User: How can a minibinder grip a site where exposed hydrophobic side chains lie among charges and loop backbone groups that need hydrogen bonds? The target is a bacterial DUF2203 family protein.

Target sequence: MAEYKTKRIFTYEEALEALPQVQKITTEAIQEISVLAAQIFALRDEDQKKRYEKQQAVIVNNWVQTLEQMGCEVKGLWLVDFDNGEGYYCWQYPESNLEYFHGYTEGFAGRSKLF

Starting binder: MSYFELFLKYQNDEEKQKELYEIFKEIRKELKKKGDFGKEAKDLLQTFYHVKLNLEFIAYKKKR

Computed backbone of the complex, before any changes:
Amino acid sequence: MAEYKTKRIFTYEEALEALPQVQKITTEAIQEISVLAAQIFALRDEDQKKRYEKQQAVIVNNWVQTLEQMGCEVKGLWLVDFDNGEGYYCWQYPESNLEYFHGYTEGFAGRSKLF
Amino acid sequence: MSYFELFLKYQNDEEKQKELYEIFKEIRKELKKKGDFGKEAKDLLQTFYHVKLNLEFIAYKKKR
């Protein structure tokens, strides 16, 4: 199967335009995983538990694949990086805006506010 | 701070995530033993799986 990862360089405005969709698909993935977590907690059957845990992993994989098809990068749950050619504009659930940047080697922990 | 907010605070810190996983796993066992389904219990239950999945994702990325 062909890999659907898209290499993309974002301007700040392009990342802002993408952000609402990123927020939506991330919120949906989080909600689906949380519903399954509640179902697993109520289970006594280990085979059913493993089936639901596999479904959670599929949700994560689909979330990653969708973001990569948009040209974003994912380095952990639930944060999304937009490569701008010099580093990353970065967003973490549930931030409402795109306010942070970090260099290619600094990682999320080293991020600074843009403004 | 909720359990989920604590997970998010340390989401990019693998060693802290491993510590949270073990702590939350033990609390989850206690909640299941008691049959506790309150708001705090629901927060922990979802958070436990988010930590677990984040650690699995980090491990997967390292093995690429």
């Amino acid at each position: 199967m062909a890999e659907y990862k898209t290499k993309r360089i974002f301007t700040y405005e392009e990342a802002l335009e993408a952000l609402p969709q990123v927020q939506k698909i991330t919120t949906e993935a989080i909600q689906e995983i949380s519903v399954l977590a509640a179902q697993i907690f109520a289970l006594r059957d280990e085979d059913q538990k493993k089936r639901y845990e596999k479904q959670q992993a599929v949700i994560v994989n689909n979330w990653v694949q969708t973001l990569e098809q948009m040209g974003c990068e994912v380095k952990g749950l639930w944060l999304v990086d937009f490569d701008n050619g010099e580093g990353y504009y970065c967003w973490q659930y549930p931030e409402s805006n795109l306010e942070y940047f970090h260099g290619y080697t600094e990682g999320f922990a080293g991020r600074s506010k843009l403004f | 701070m909720s359990y989920f907010e604590l997970f998010l605070k340390y989401q990019n810190d693998e060693e802290k995530q491993k510590e949270l996983y073990e702590i939350f796993k033990e609390i989850r066992k206690e909640l299941k033993k008691k049959g506790d389904f309150g708001k705090e219990a629901k927060d922990l239950l979802q958070t436990f799986y988010h930590v677990k999945l984040n650690l699995e994702f980090i491990a997967y990325k390292k093995k690429r």

Model: It has to cover the greasy surface without leaving buried polar groups unpaired. Every structure and effect on binding here comes from computation, not experiment. Each candidate is built on and compared with the baseline, the best design so far.

User: What does the replacement N54L do?

Model: Binder Asn54 rests against target Leu77 and hydrogen-bonds to its backbone. Leucine is expected to reduce affinity sharply. No reliable complex emerges, but leucine's side chain cannot make that bond, a plausible cause.

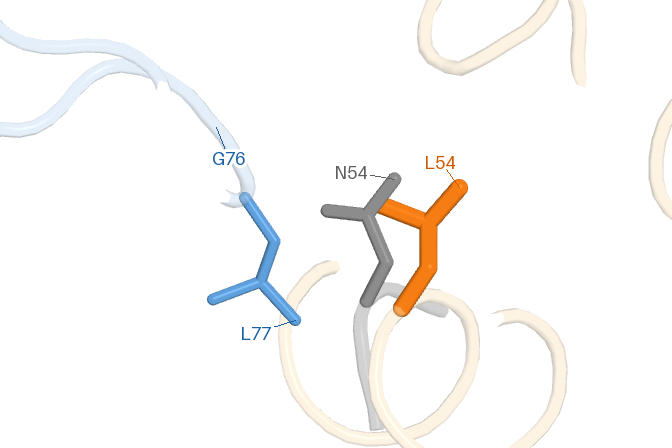
N54L near target Gly76 and Leu77, with the old side chain gray, the new orange and target residues blue. Each close-up shows one of several predicted models, with close polar atoms joined by dashes; a bond that most other predictions lack is treated as absent in the text.

User: And H50F/F57L?

Model: Binder His50 touches target Ile30, Ile33 and Trp78, hydrogen-bonding to Ser34 and Trp78, while binder Phe57 covers target Val64 and Val74 through Gly76. The pair scores above the start and becomes the baseline. Phe50 keeps the hydrophobic partners without the bonds, and Leu57 meets target Val64, Gly76 and Leu77. Better nonpolar fit may explain it, though neither replacement is isolated.

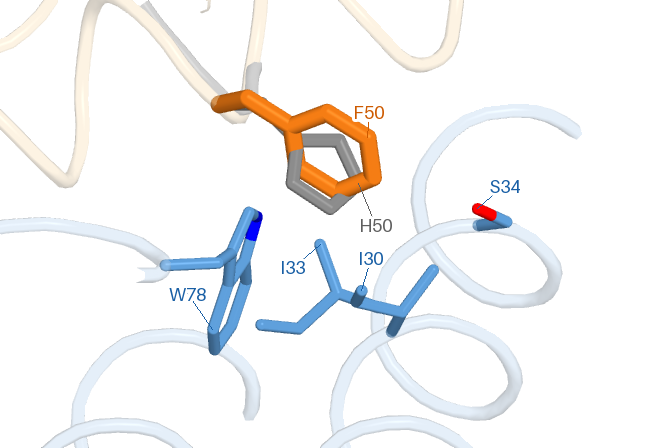
H50F beside target Ile30, Ile33, Ser34 and Trp78.

User: What about F7L/Q11F?

Model: Binder Phe7 lies on target Leu77 and Trp78; binder Gln11 bonds to the Leu77 backbone and touches target Leu79. This is predicted to be very harmful, leaving no dependable placement. Lost aromatic packing or the lost bond could be responsible.

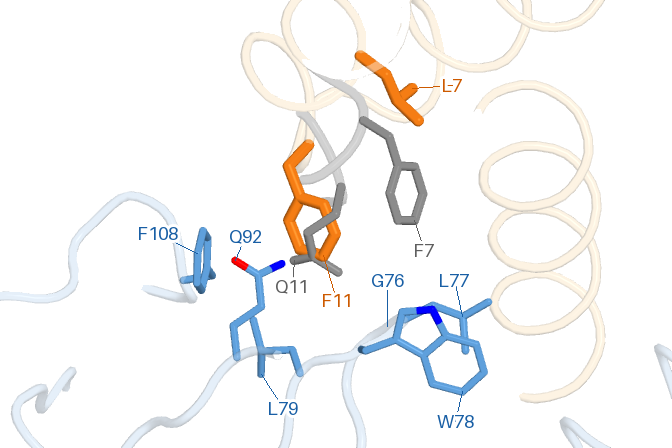
F7L/Q11F near target Leu77, Trp78 and Leu79.

User: And F7L/L8Q/K52Y?

Model: Next to Phe7, binder Leu8 touches target Gln92 and bonds to it through backbone; binder Lys52 has no lasting partner. The candidate scores far below the baseline, again without a trustworthy complex. The shared F7L is the natural suspect.

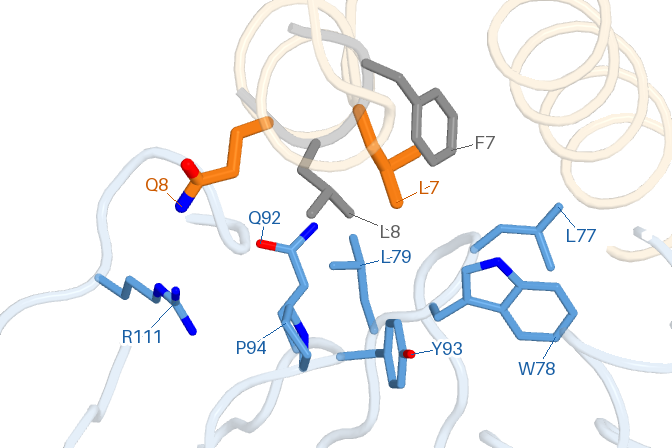
F7L/L8Q near target Leu77, Trp78 and Gln92.

User: How does K32R fare?

Model: Binder Lys32 leans on target Phe41 and bonds to the backbones of Phe41 and Leu43. Arginine is predicted to be harmless but is not adopted. It keeps both Phe41 interactions, suggesting the Leu43 bond is dispensable.

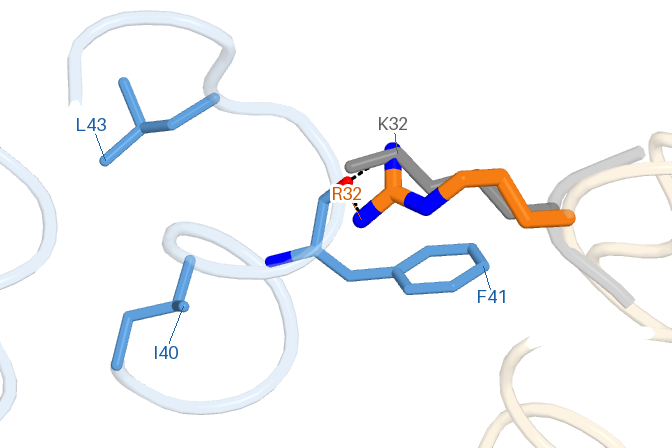
K32R beside target Ile40, Phe41 and Leu43.

User: What about F4L/F50H?

Model: Binder Phe4 touches target Trp78 and Tyr93, and binder Phe50 covers target Ile30, Ile33 and Trp78. The pair is expected to reduce affinity. Leu4 loses steady contact, while His50 bonds to Trp78 but leaves Ile33, so thinner hydrophobic coverage is the likely cost.

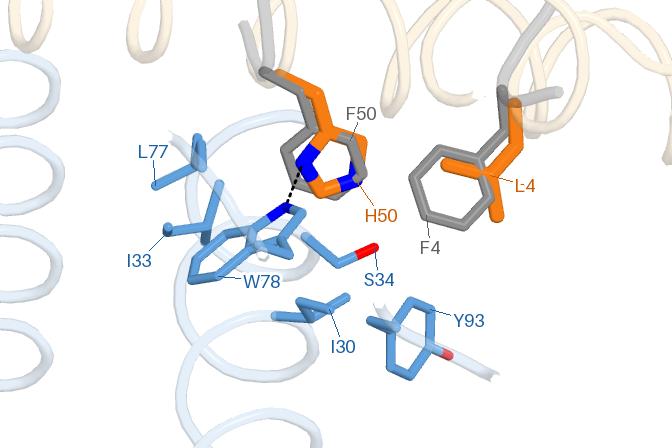
F4L/F50H near target Ile30, Trp78 and Tyr93.

User: And F4K/R28A?

Model: This changes Phe4 along with binder Arg28, which lies on target Phe41 near the similarly charged Lys49. It scores far below the baseline. Lys4 only grazes target Tyr93, Ala28 hardly reaches Phe41, and binder Tyr49 loses target Glu53. Packing probably suffers at both sites.

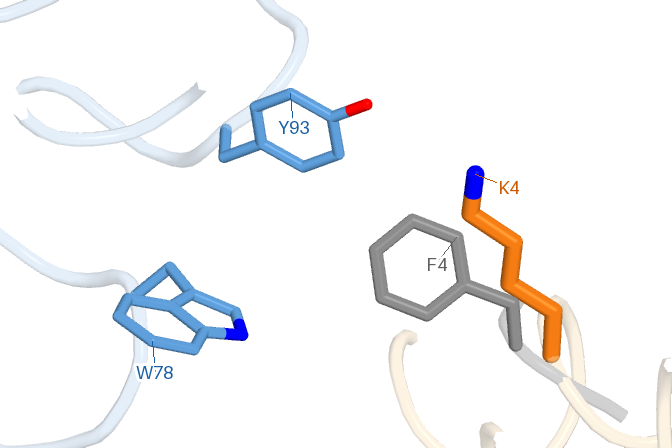
F4K beside target Trp78 and Tyr93.

User: What does Q11S do?

Model: Binder Gln11 bonds to target Leu77's backbone and touches Leu79. Serine is expected to enhance affinity and joins the baseline. It keeps the bond, while binder Asn12 takes over the Leu79 contact, so a shorter side chain may let the loop settle better.

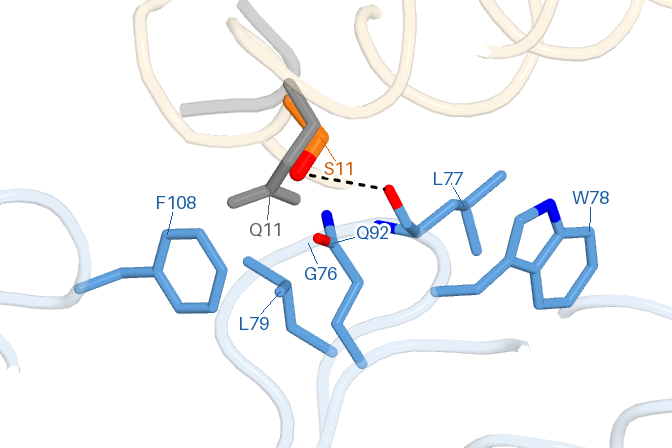
Q11S near target Leu77, Leu79 and Gln92.

User: And L8Q/F37I?

Model: Binder Leu8 contacts target Gln92, and binder Phe37 target Phe41. The candidate scores level with the baseline, which stays. Gln8 adds a bond to target Tyr93's backbone, while Ile37 loses contact. Unless these effects cancel, L8Q is tolerated, strengthening the suspicion of F7L.

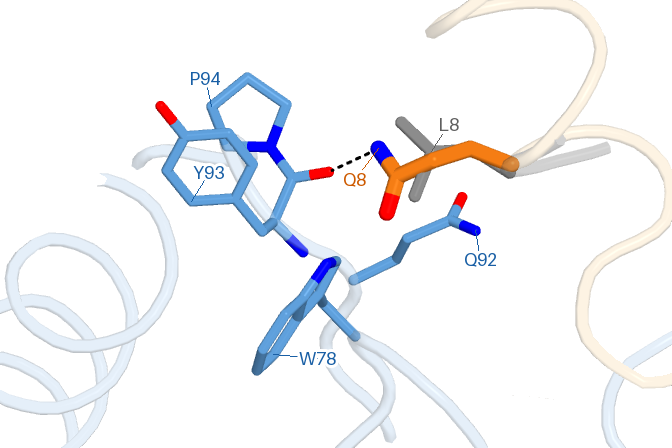
L8Q beside target Gln92, Tyr93 and Pro94.

User: How about F4K/R28H/F50V?

Model: Binder Phe4 and Phe50 both touch target Trp78, and binder Arg28 touches target Phe41. The combination is predicted to be harmful. His28 keeps Phe41, but Lys4 disengages and Val50 reaches only target Leu77. Binder Phe7 also loses Trp78, so uncovering that ring plausibly contributes.

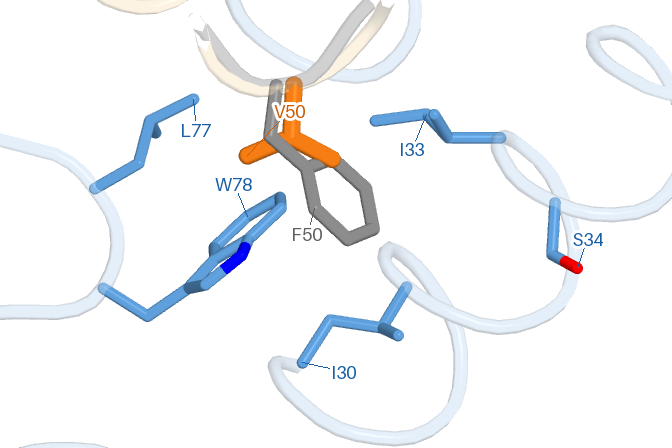
F50V near target Ile30, Ile33, Leu77 and Trp78.

User: And R28Y/L45V/K61L?

Model: Binder Arg28 and Leu45 touch target Phe41, while binder Lys61 forms a salt bridge with target Glu68. The trio is predicted to be helpful and becomes the baseline. Tyr28 and Val45 keep Phe41, Val45 adds target Ala37, Leu61 meets target Lys75, and binder Arg64 takes over Glu68. Broader nonpolar contact may be the reason, with no single replacement creditable.

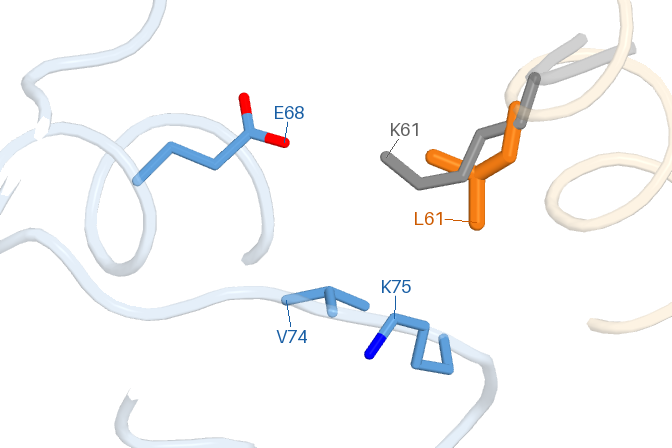
K61L beside target Glu68, Val74 and Lys75.

User: What about N12E/V45I?

Model: Binder Asn12 bonds to target Lys75's backbone and touches Leu79 and Phe108; binder Val45 meets target Ala37 and Phe41. Predicted affinity is about unchanged, so the baseline holds. Glu12 bonds to Phe108's backbone instead and Ile45 keeps the same partners, apparently an even trade.

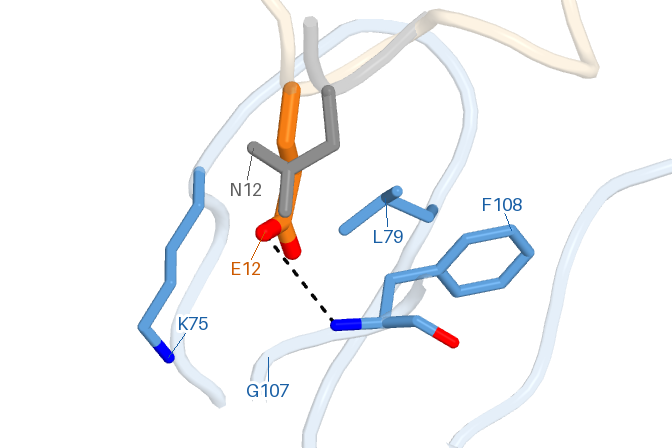
N12E near target Lys75, Leu79 and Phe108.

User: And N12E/L53Q?

Model: Besides Asn12, this alters binder Leu53, which touches target Ile33, Gln56 and Val60. It is predicted to be harmless, and is not kept. Gln53 leaves Ile33 but bonds to the target backbone at Glu53 and Ala57, perhaps repaying the lost packing.

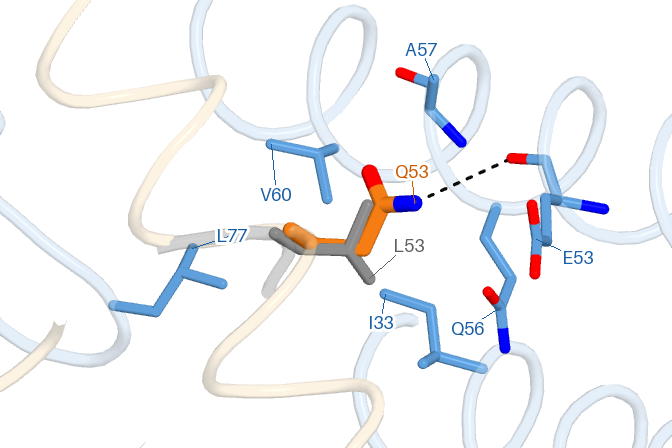
L53Q among target Ile33, Glu53, Ala57 and Val60.

User: How does L8F/L57R fare?

Model: Binder Leu8 touches target Gln92, and binder Leu57 sits against target Val64, Gly76 and Leu77. The pair scores below the baseline. Phe8 adds target Tyr93 and Pro94, while Arg57 pairs with target Glu68 and bonds to Val74's backbone but leaves Gly76 and Leu77. Placing charge on this nonpolar patch may outweigh the gains, although Phe8 could share the blame.

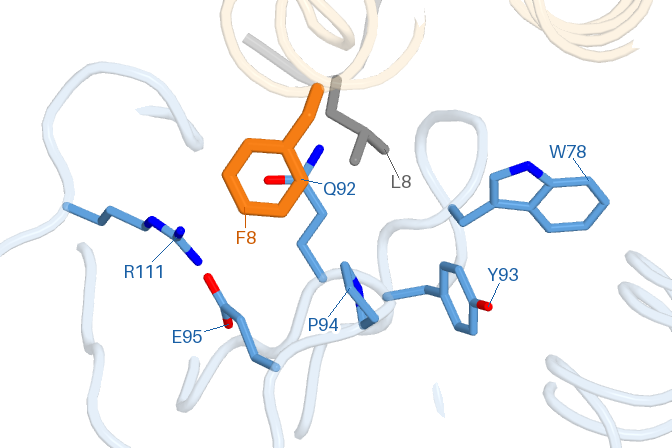
L8F beside target Gln92, Tyr93 and Pro94.

User: And N12D/Y28F?

Model: Binder Asn12 bonds to target Lys75's backbone, and binder Tyr28 rests on target Phe41. No real change in affinity is expected, and the baseline stands. Asp12 bonds to target Phe108's backbone, while Phe28 retains Phe41, suggesting the hydroxyl matters little.

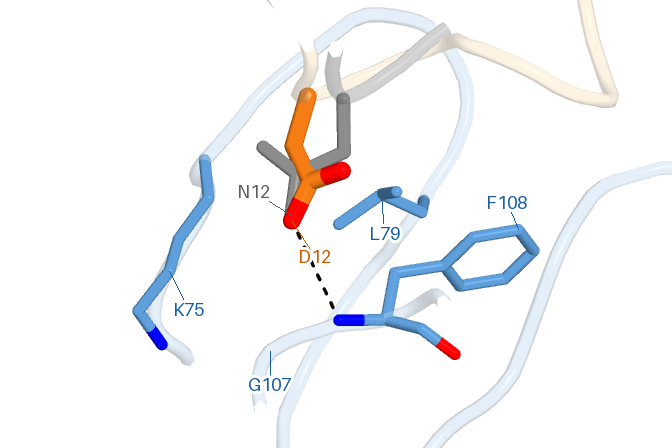
N12D near target Lys75, Leu79 and Phe108.

User: What about S11A/E56L/I58L?

Model: Binder Ser11 bonds to target Gln92 and Leu77's backbone; binder Glu56 has no steady partner, and Ile58 skims target Lys75. The candidate scores alongside the baseline without displacing it. Ala11 trades its bonds for contact with target Leu79, and both leucines stay peripheral. Smallness may therefore matter more than bonding at position 11.

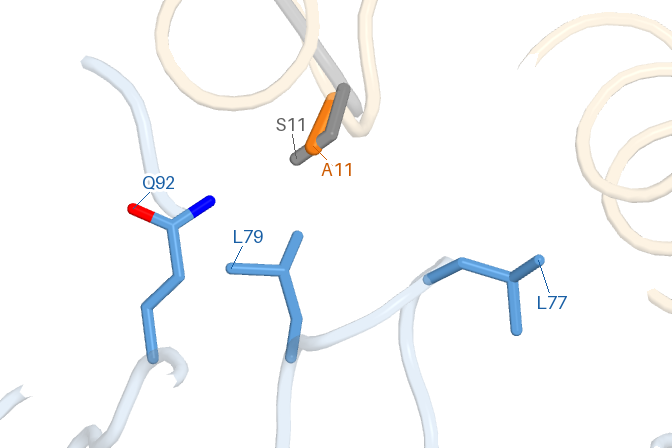
S11A beside target Leu77, Leu79 and Gln92.

User: And D36E?

Model: Binder Asp36 only brushes target Phe41. Glutamate is predicted to be harmless and is not retained. It remains just as marginal, which probably explains the indifference.

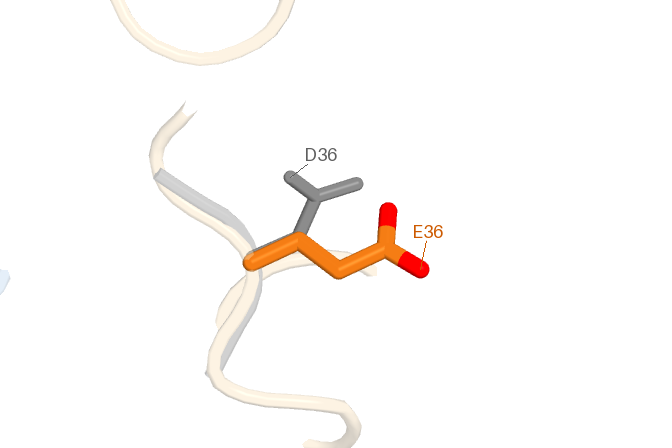
D36E, with no target residue close enough to draw.

User: What does I58L/R64Q do?

Model: Binder Ile58 skims target Lys75, and binder Arg64 forms salt bridges with target Glu3 and Glu68. Expected affinity stays about the same, as does the baseline. Leu58 remains peripheral and Gln64 bonds to target Lys5, suggesting those terminal salt bridges are replaceable.

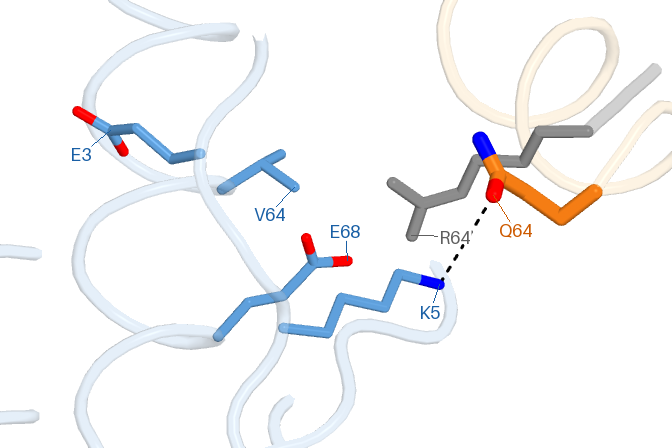
R64Q near target Glu3, Lys5 and Glu68.

User: And F37Y?

Model: Binder Phe37 touches target Phe41 and Ala42. Tyrosine scores even with the baseline and is not carried forward. It contacts target Ala38 and Phe41, seemingly equivalent coverage.

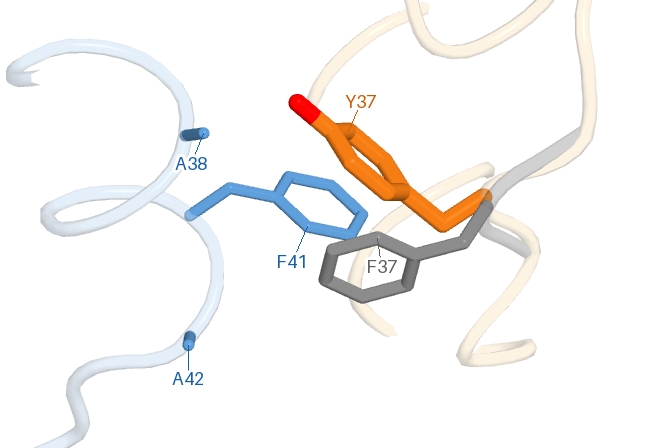
F37Y beside target Ala38, Phe41 and Ala42.

User: Which design is best overall?

Model: The one carrying Q11S/R28Y/L45V/H50F/F57L/K61L, which scores far above the start.

Final binder: MSYFELFLKYSNDEEKQKELYEIFKEIYKELKKKGDFGKEAKDLVQTFYFVKLNLELIAYLKKR

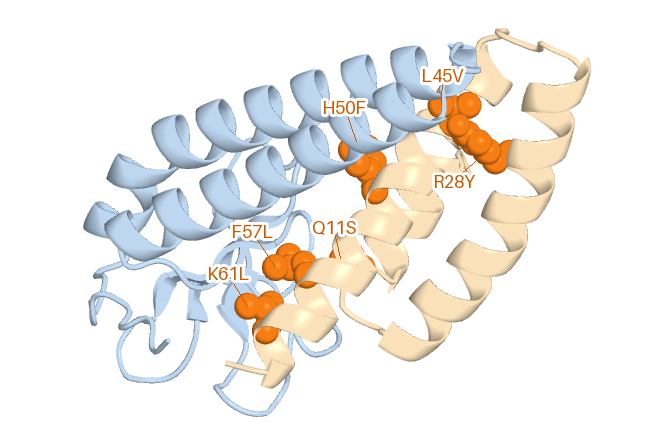
The final complex, target pale blue and binder pale orange, with side chains that differ from the start as orange spheres.

User: So what does this target want from a binder?

Model: The predictions favor aromatic rings at binder positions 4, 7 and 50, covering target Tyr93, Leu77, Trp78, Ile30 and Ile33, although that evidence comes from combined replacements. Beside target Leu77's backbone, they favor a hydrogen-bonding asparagine at binder position 54 and a small residue at 11. They also lean toward an aromatic at 28 and a branched aliphatic at 45 against target Phe41, with leucines at binder positions 57 and 61.

Binder positions 12, 32, 36, 37, 53, 58 and 64 appear to tolerate the alternatives tried. The predictions argue against leucine at 54, shrinking the three phenylalanines at 4, 7 and 50, and putting positive charge at 4 or 57, even where it brings a new salt bridge.